# A helical minibinder against the toxin RatA

A tryptophan, with its broad indole ring, marks one end of a largely nonpolar helical stretch on ribosome association toxin RatA from Pseudomonadota. That stretch, with a nearby strand and loop, forms the site for a 73-residue minibinder. Every structure and binding outcome described here is computed, not measured.

Target sequence: MLLHKNLTIKASPQQVFDYWADFRHFQKFIPIIERIDILDDRRSRWIIHAPLSHRVTFESLITTFEPGKNLVWESRHADGFARGDLRLTESGENTHVELDFEYTLHRGWMRNIAQLVSHFGFPSLAFDHGLARIKEEIEKGNL

Starting binder: SKEEETARIEKQLEDFIRFFRKFERIIPKDSEKGSKNLKALIAMLELLLRMLRENPEGFEERAERAMEEVLAQ

The predicted pose of the binder on its target:
Amino acid sequence: MLLHKNLTIKASPQQVFDYWADFRHFQKFIPIIERIDILDDRRSRWIIHAPLSHRVTFESLITTFEPGKNLVWESRHADGFARGDLRLTESGENTHVELDFEYTLHRGWMRNIAQLVSHFGFPSLAFDHGLARIKEEIEKGNL
Amino acid sequence: SKEEETARIEKQLEDFIRFFRKFERIIPKDSEKGSKNLKALIAMLELLLRMLRENPEGFEERAERAMEEVLAQ
Repeated sequence: MLLHKNLTIKASPQQVFDYWADFRHFQKFIPIIERIDILDDRRSRWIIHAPLSHRVTFESLITTFEPGKNLVWESRHADGFARGDLRLTESGENTHVELDFEYTLHRGWMRNIAQLVSHFGFPSLAFDHGLARIKEEIEKGNL
Repeated sequence: SKEEETARIEKQLEDFIRFFRKFERIIPKDSEKGSKNLKALIAMLELLLRMLRENPEGFEERAERAMEEVLAQ
């Protein structure tokens, strides 16, 4: 599954980057995330507990860290893979954000459910909701 | 075992339904298309759960067929 999103945030690229690079902000806006623990400059531990009904713990690794420009992170688990790629460009006093997000779920029955979920547009809807909340929080802090 | 697998699938469907119902409370009411699609997704999951509970044998094949009808739209 691959999602492409873009938006403009009324803040500098560095402000957007710094906010996003602290992954703990995501726990406020993404319902499946119970907690994110920062382990070091590149590693974090993510605790996910719905829709699978049990706590799934995985580590994420930042593979590209270019302040104000590009942040890439990846995670692998026995049940799947996920990758985020955040690209920031200056737009006057604002920032143009391009986000690519990719994930793969385990094959079999769960794959059929993932197709159904995707057919009804839930991943796109969930990402739009989360991005709107992140934009709001960053812009609020800029005031 | 087959019984353990059926119980696992039942729990997964229940957890998906619970998750999407929680998300339904978060989605802004002015997103009419998104709200309608989320309700349809929940209804489809509830149908699959009912199908499993009524007859667990051959559930995956019947469920796949039902989902294919929706995906063909």

Each step mutates the parent, meaning the best binder so far.

## Step 1: I9K and A40G

I9K with A40G leaves predicted affinity about the same, and the parent stays. In helix 1, lysine gives up the contact I9 makes with target W109. In helix 2, glycine only grazes target F120, where alanine packs. Both contacts appear dispensable here.

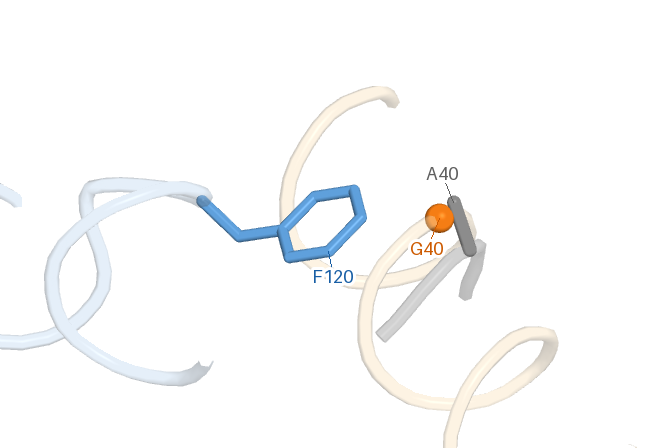
A40G beside target F120, with the old side chain gray, the new orange and the target blue. In every panel, a dashed line is a polar contact in that particular model; the text follows the consensus of the predictions, so the two can differ.

## Step 2: K11R, L13Y, L45Y and L71Y

Together, K11R, L13Y, L45Y and L71Y are expected to reduce affinity greatly, and are discarded. Parent L71 rests on target H119, while the other three skim target S53, I113 or L116. The variant has no reliable pose. Three new rings may crowd the fold or interface, but none can be singled out.

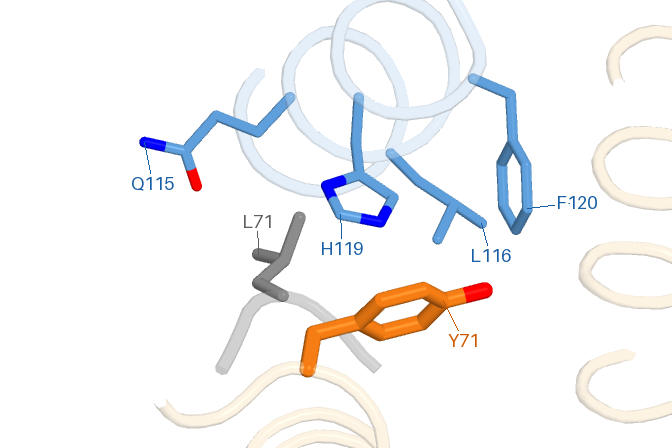
L71Y, overlaid on the parent's pose, near target Q115, L116, H119 and F120.

## Step 3: L41Y and F59Y

The pair L41Y and F59Y is far inferior by the score and is dropped. Parent L41 nestles among target L116, V117 and F120, and binder F59 meets target W109. The variant cannot be placed with confidence; these greasy surfaces may accommodate added bulk and hydroxyl groups poorly.

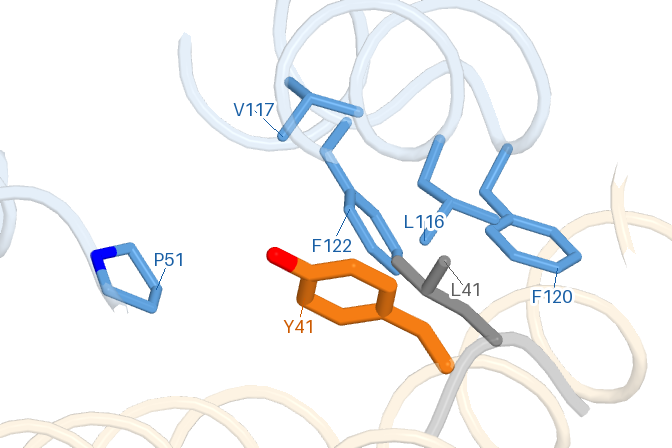
L41Y among target L116, V117, F120 and F122.

## Step 4: F16L and L41Y

Combining F16L with L41Y is expected to reduce affinity sharply, so the parent stands. Binder F16 originally touches target P51, M110 and I113, but the new binding geometry is uncertain. L41Y, shared with the previous step, is a plausible cause.

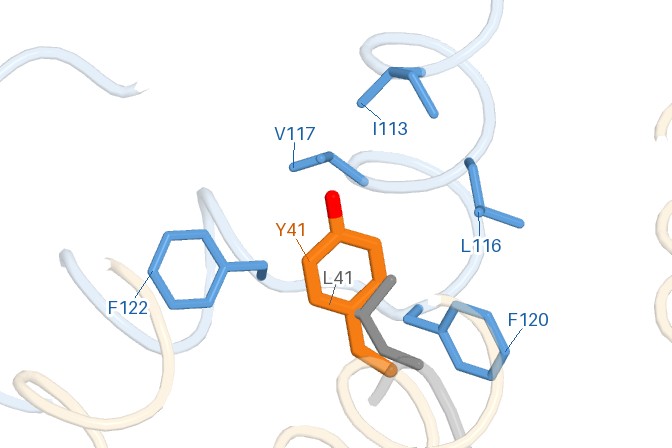
L41Y with target I113, L116, V117, F120 and F122.

## Step 5: Q12M, G34V, L41W and M67A

With Q12M, G34V, L41W and M67A, the design is far inferior by the score and is set aside. No dependable pose emerges. Tryptophan may overfill the space of binder L41, while alanine lacks methionine's reach toward target W109, N112 and L116. Parent Q12 and G34 make only glancing contacts.

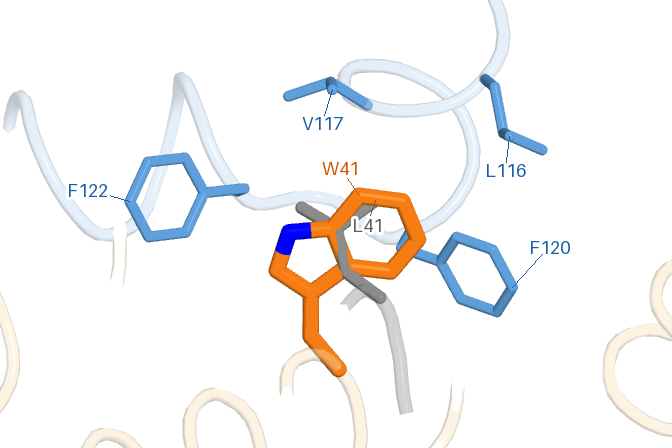
L41W against target L116, V117, F120 and F122.

## Step 6: P28G and D30E

P28G and D30E are expected to enhance affinity and define the new parent. Binder D30 has no steady partner, whereas glutamate, one methylene longer, hydrogen-bonds to target H129 and forms a salt bridge with target R133. Glycine loses proline's faint touch on that histidine and may let the end of helix 1 adjust. The gain comes despite lost contacts elsewhere with target P31, L125 and H119.

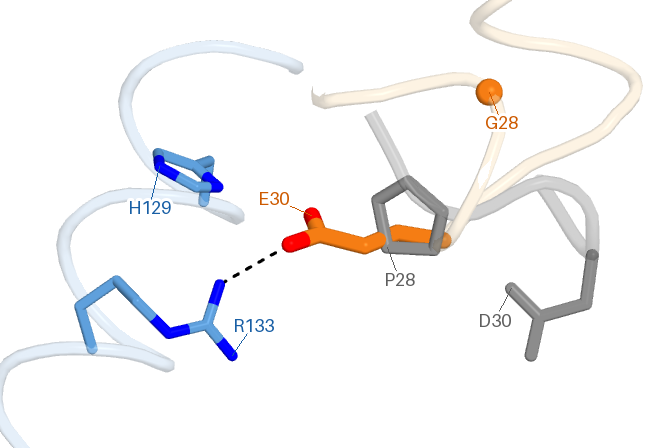
D30E and P28G near target H129 and R133, with the old binder overlaid on the new pose.

## Step 7: L41I and A63G

L41I plus A63G is inferior by the score and is not kept. Isoleucine holds target V117 and F120 but loses L116, and glycine gives up target W109. Binder E30 also loses its hydrogen bond. Either the altered branching or a glycine loosening helix 3 could be responsible.

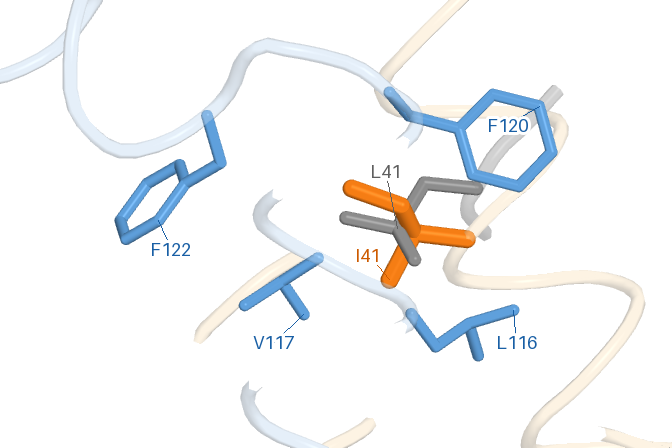
L41I beside target L116, V117, F120 and F122.

## Step 8: F16H and G34A

Introducing F16H and G34A is expected to reduce affinity, and the parent remains. Histidine hydrogen-bonds to the backbone of target P51 but sheds phenylalanine's packing with target L52 and M110. Alanine gains target L125, while binder L38 loses target F122. The new bond may not repay the burial of a polar ring.

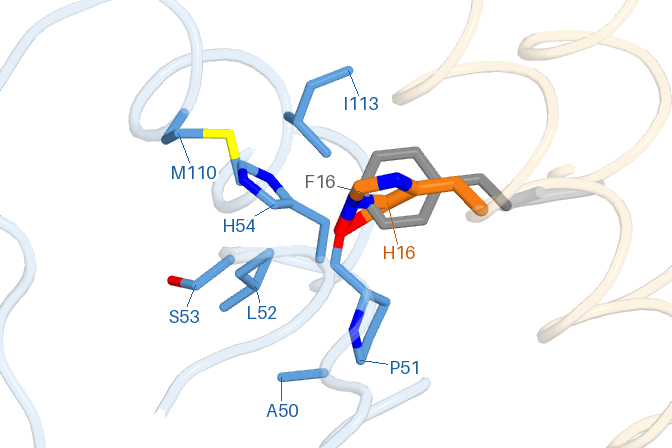
F16H near target P51, L52, M110 and I113.

## Step 9: D15V and L71Q

D15V with L71Q is about level by the score and is not adopted. Valine meets target P51 as aspartate does. Glutamine keeps leucine's contact with target H119 but not Q115, so neither mutation adds a partner.

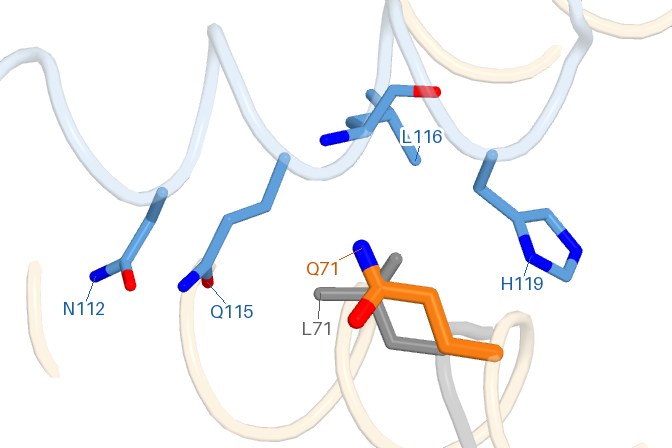
L71Q beside target Q115, L116 and H119.

## Step 10: E30Q and M67W

E30Q and M67W are expected to reduce affinity greatly, and both are rejected. Neutral glutamine retains the hydrogen bond to target H129 but forfeits the salt bridge to R133. Tryptophan touches the same target residues as methionine: W109, N112 and L116. Lost charge and added bulk may both matter, though the contacts hardly explain so large a fall.

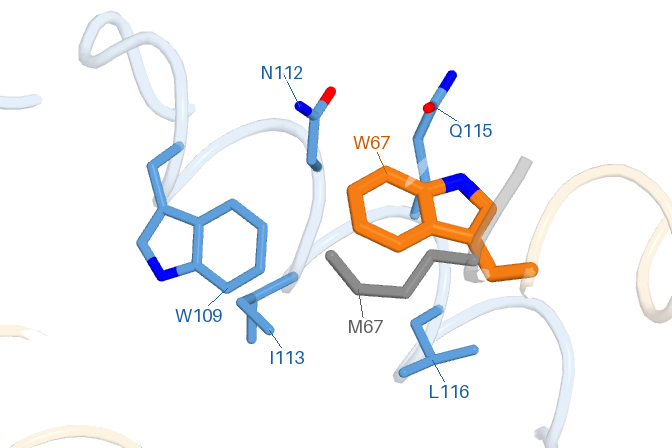
M67W against target W109, N112 and L116.

## Step 11: F19L, E30Q, A40F and L41V

The set F19L, E30Q, A40F and L41V proves far inferior by the score and goes no further. Its placement is unresolved. In the parent, F19 covers target I32 and F122, E30 pairs with target R133, and A40 and L41 share target F120, so several regions are probably disturbed at once.

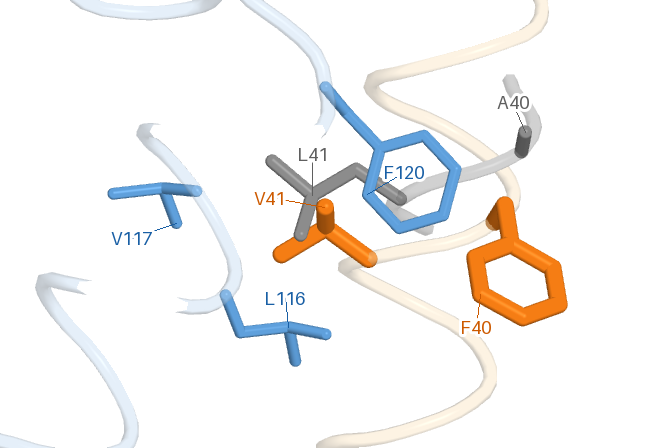
L41V and A40F near target L116, V117 and F120.

## Step 12: A40P and L41R

A40P with L41R is expected to reduce affinity severely, leaving the parent in place. No trustworthy pose shows what replaces the packing around target F120. Proline may distort helix 2, and arginine would bring a charge into a nonpolar patch.

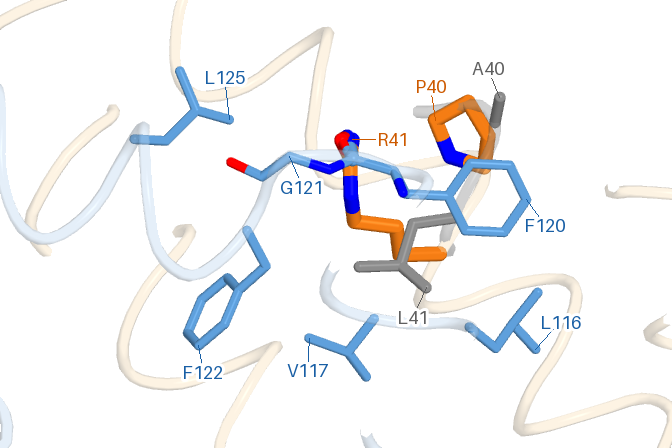
L41R and A40P near target L116, V117, F120 and F122.

## Step 13: F16A, I27Y, L45F and L71Y

The combination of F16A, I27Y, L45F and L71Y is superior by the score and becomes the parent. Two marginal contacts become broad ones: binder Y27 lies against target F122, L125, A126 and H129, and binder F45 against target I113, L116 and V117. Binder Y71 keeps target Q115 and H119, adding both packing and a backbone hydrogen bond with L116.

Alanine trades the packing of binder F16 for a main-chain hydrogen bond with target P51. This may let the target strand approach binder F19 and F20, which gain contacts there. The credit belongs to the set as a whole.

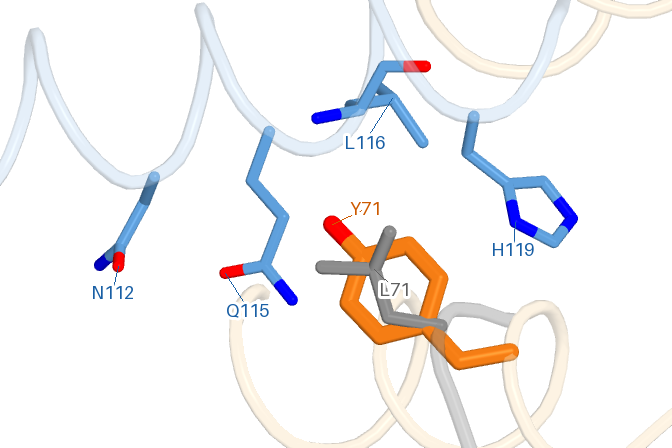
L71Y beside target N112, Q115, L116 and H119.

## Step 14: D15A and F23Q

D15A and F23Q are expected to enhance affinity, and both are carried forward. Aspartate only brushes target P51, whereas alanine settles against target L52 and S53, perhaps because no charge needs desolvating. Glutamine keeps target F122 but releases P31 and I32. Elsewhere, binder E64 gains a hydrogen bond to target N112. The two mutations' shares cannot be separated.

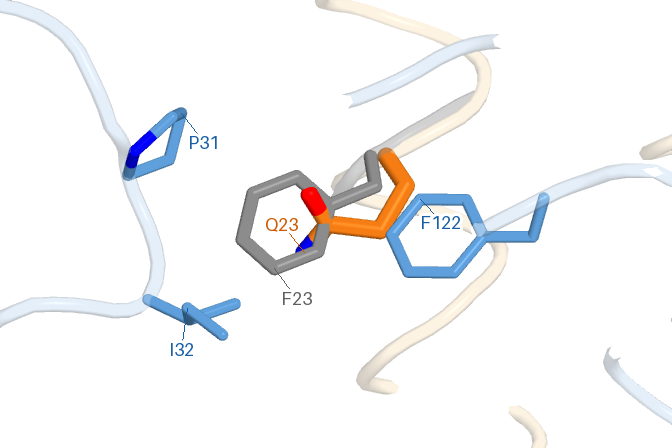
F23Q near target P31, I32 and F122.

## Step 15: E30Q, N37D, E64G and M67R

A variant bearing E30Q, N37D, E64G and M67R is inferior by the score and is discarded. Glycine removes the hydrogen bond to target N112, and arginine loses methionine's hold on target W109 and L116. These losses seem the likeliest cause, since glutamine still bonds to target H129 and binder position 37 stays peripheral.

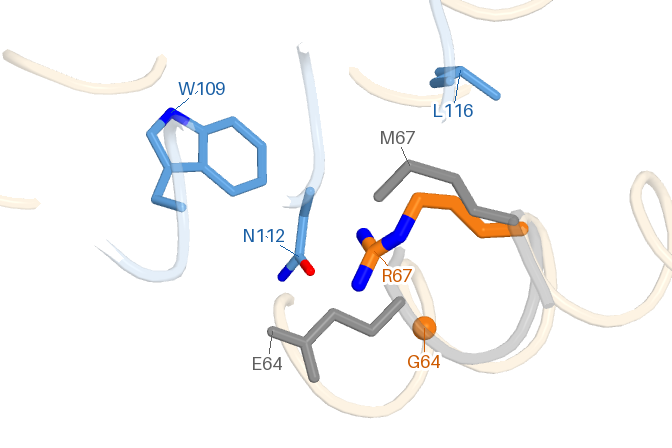
M67R and E64G beside target W109, N112 and L116.

## Step 16: A15H, F19W, Q23M and S31I

A15H, F19W, Q23M and S31I leave expected affinity essentially unchanged, and the parent is retained. Histidine and tryptophan hydrogen-bond to the target backbone at P51 and H49 respectively, methionine keeps target F122, and isoleucine packs against target L125. Losing alanine's contacts with target L52 and S53 may offset these additions, but the contacts do not settle the matter.

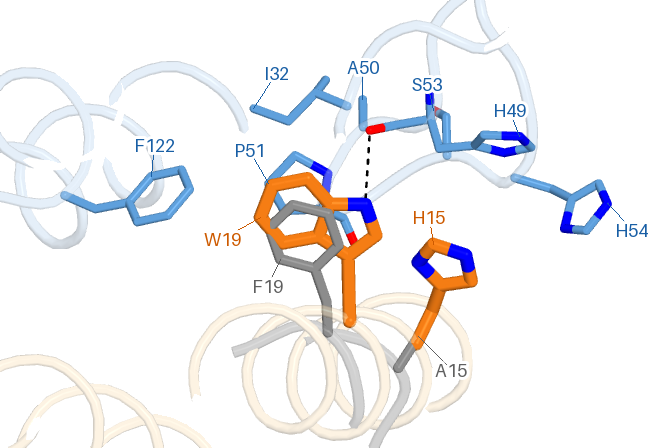
F19W and A15H near target H49, P51, H54 and F122.

## The resulting design

The best design comes from step 14 and is far superior to the start by the score, with a confidently predicted interface. It carries D15A, F16A, F23Q, I27Y, P28G, D30E, L45F and L71Y.

Final binder: SKEEETARIEKQLEAAIRFFRKQERIYGKESEKGSKNLKALIAMFELLLRMLRENPEGFEERAERAMEEVYAQ

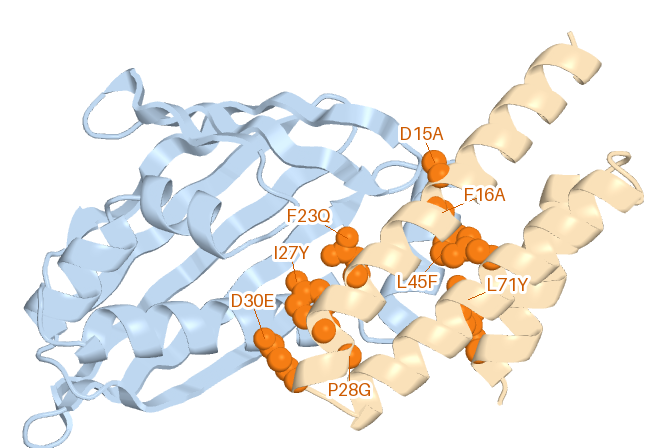
The final complex, with the target pale blue, the binder pale orange and side chains that differ from the start as orange spheres.

## What RatA wants from a binder

The predictions favor a nonpolar center, with binder L41 and F45 on target L116 and V117, and flexible M67 spanning target W109 to L116. Around it they favor aromatic side chains: binder F19 and F20 between target P51 and F122, Y27 along target F122 to H129, and Y71 beside target H119. Small residues at binder positions 15 and 16 appear to suit the target's P51 to S53 segment, while glutamates at binder positions 30 and 64 reach target H129 and N112.

The predictions chiefly disfavor replacing binder L41. Every variant with an aromatic, beta-branched or charged residue there fares worse, although each carries other mutations too. With the same caveat, they discourage exchanging binder M67 or neutralizing E30, and they do not reward every added contact.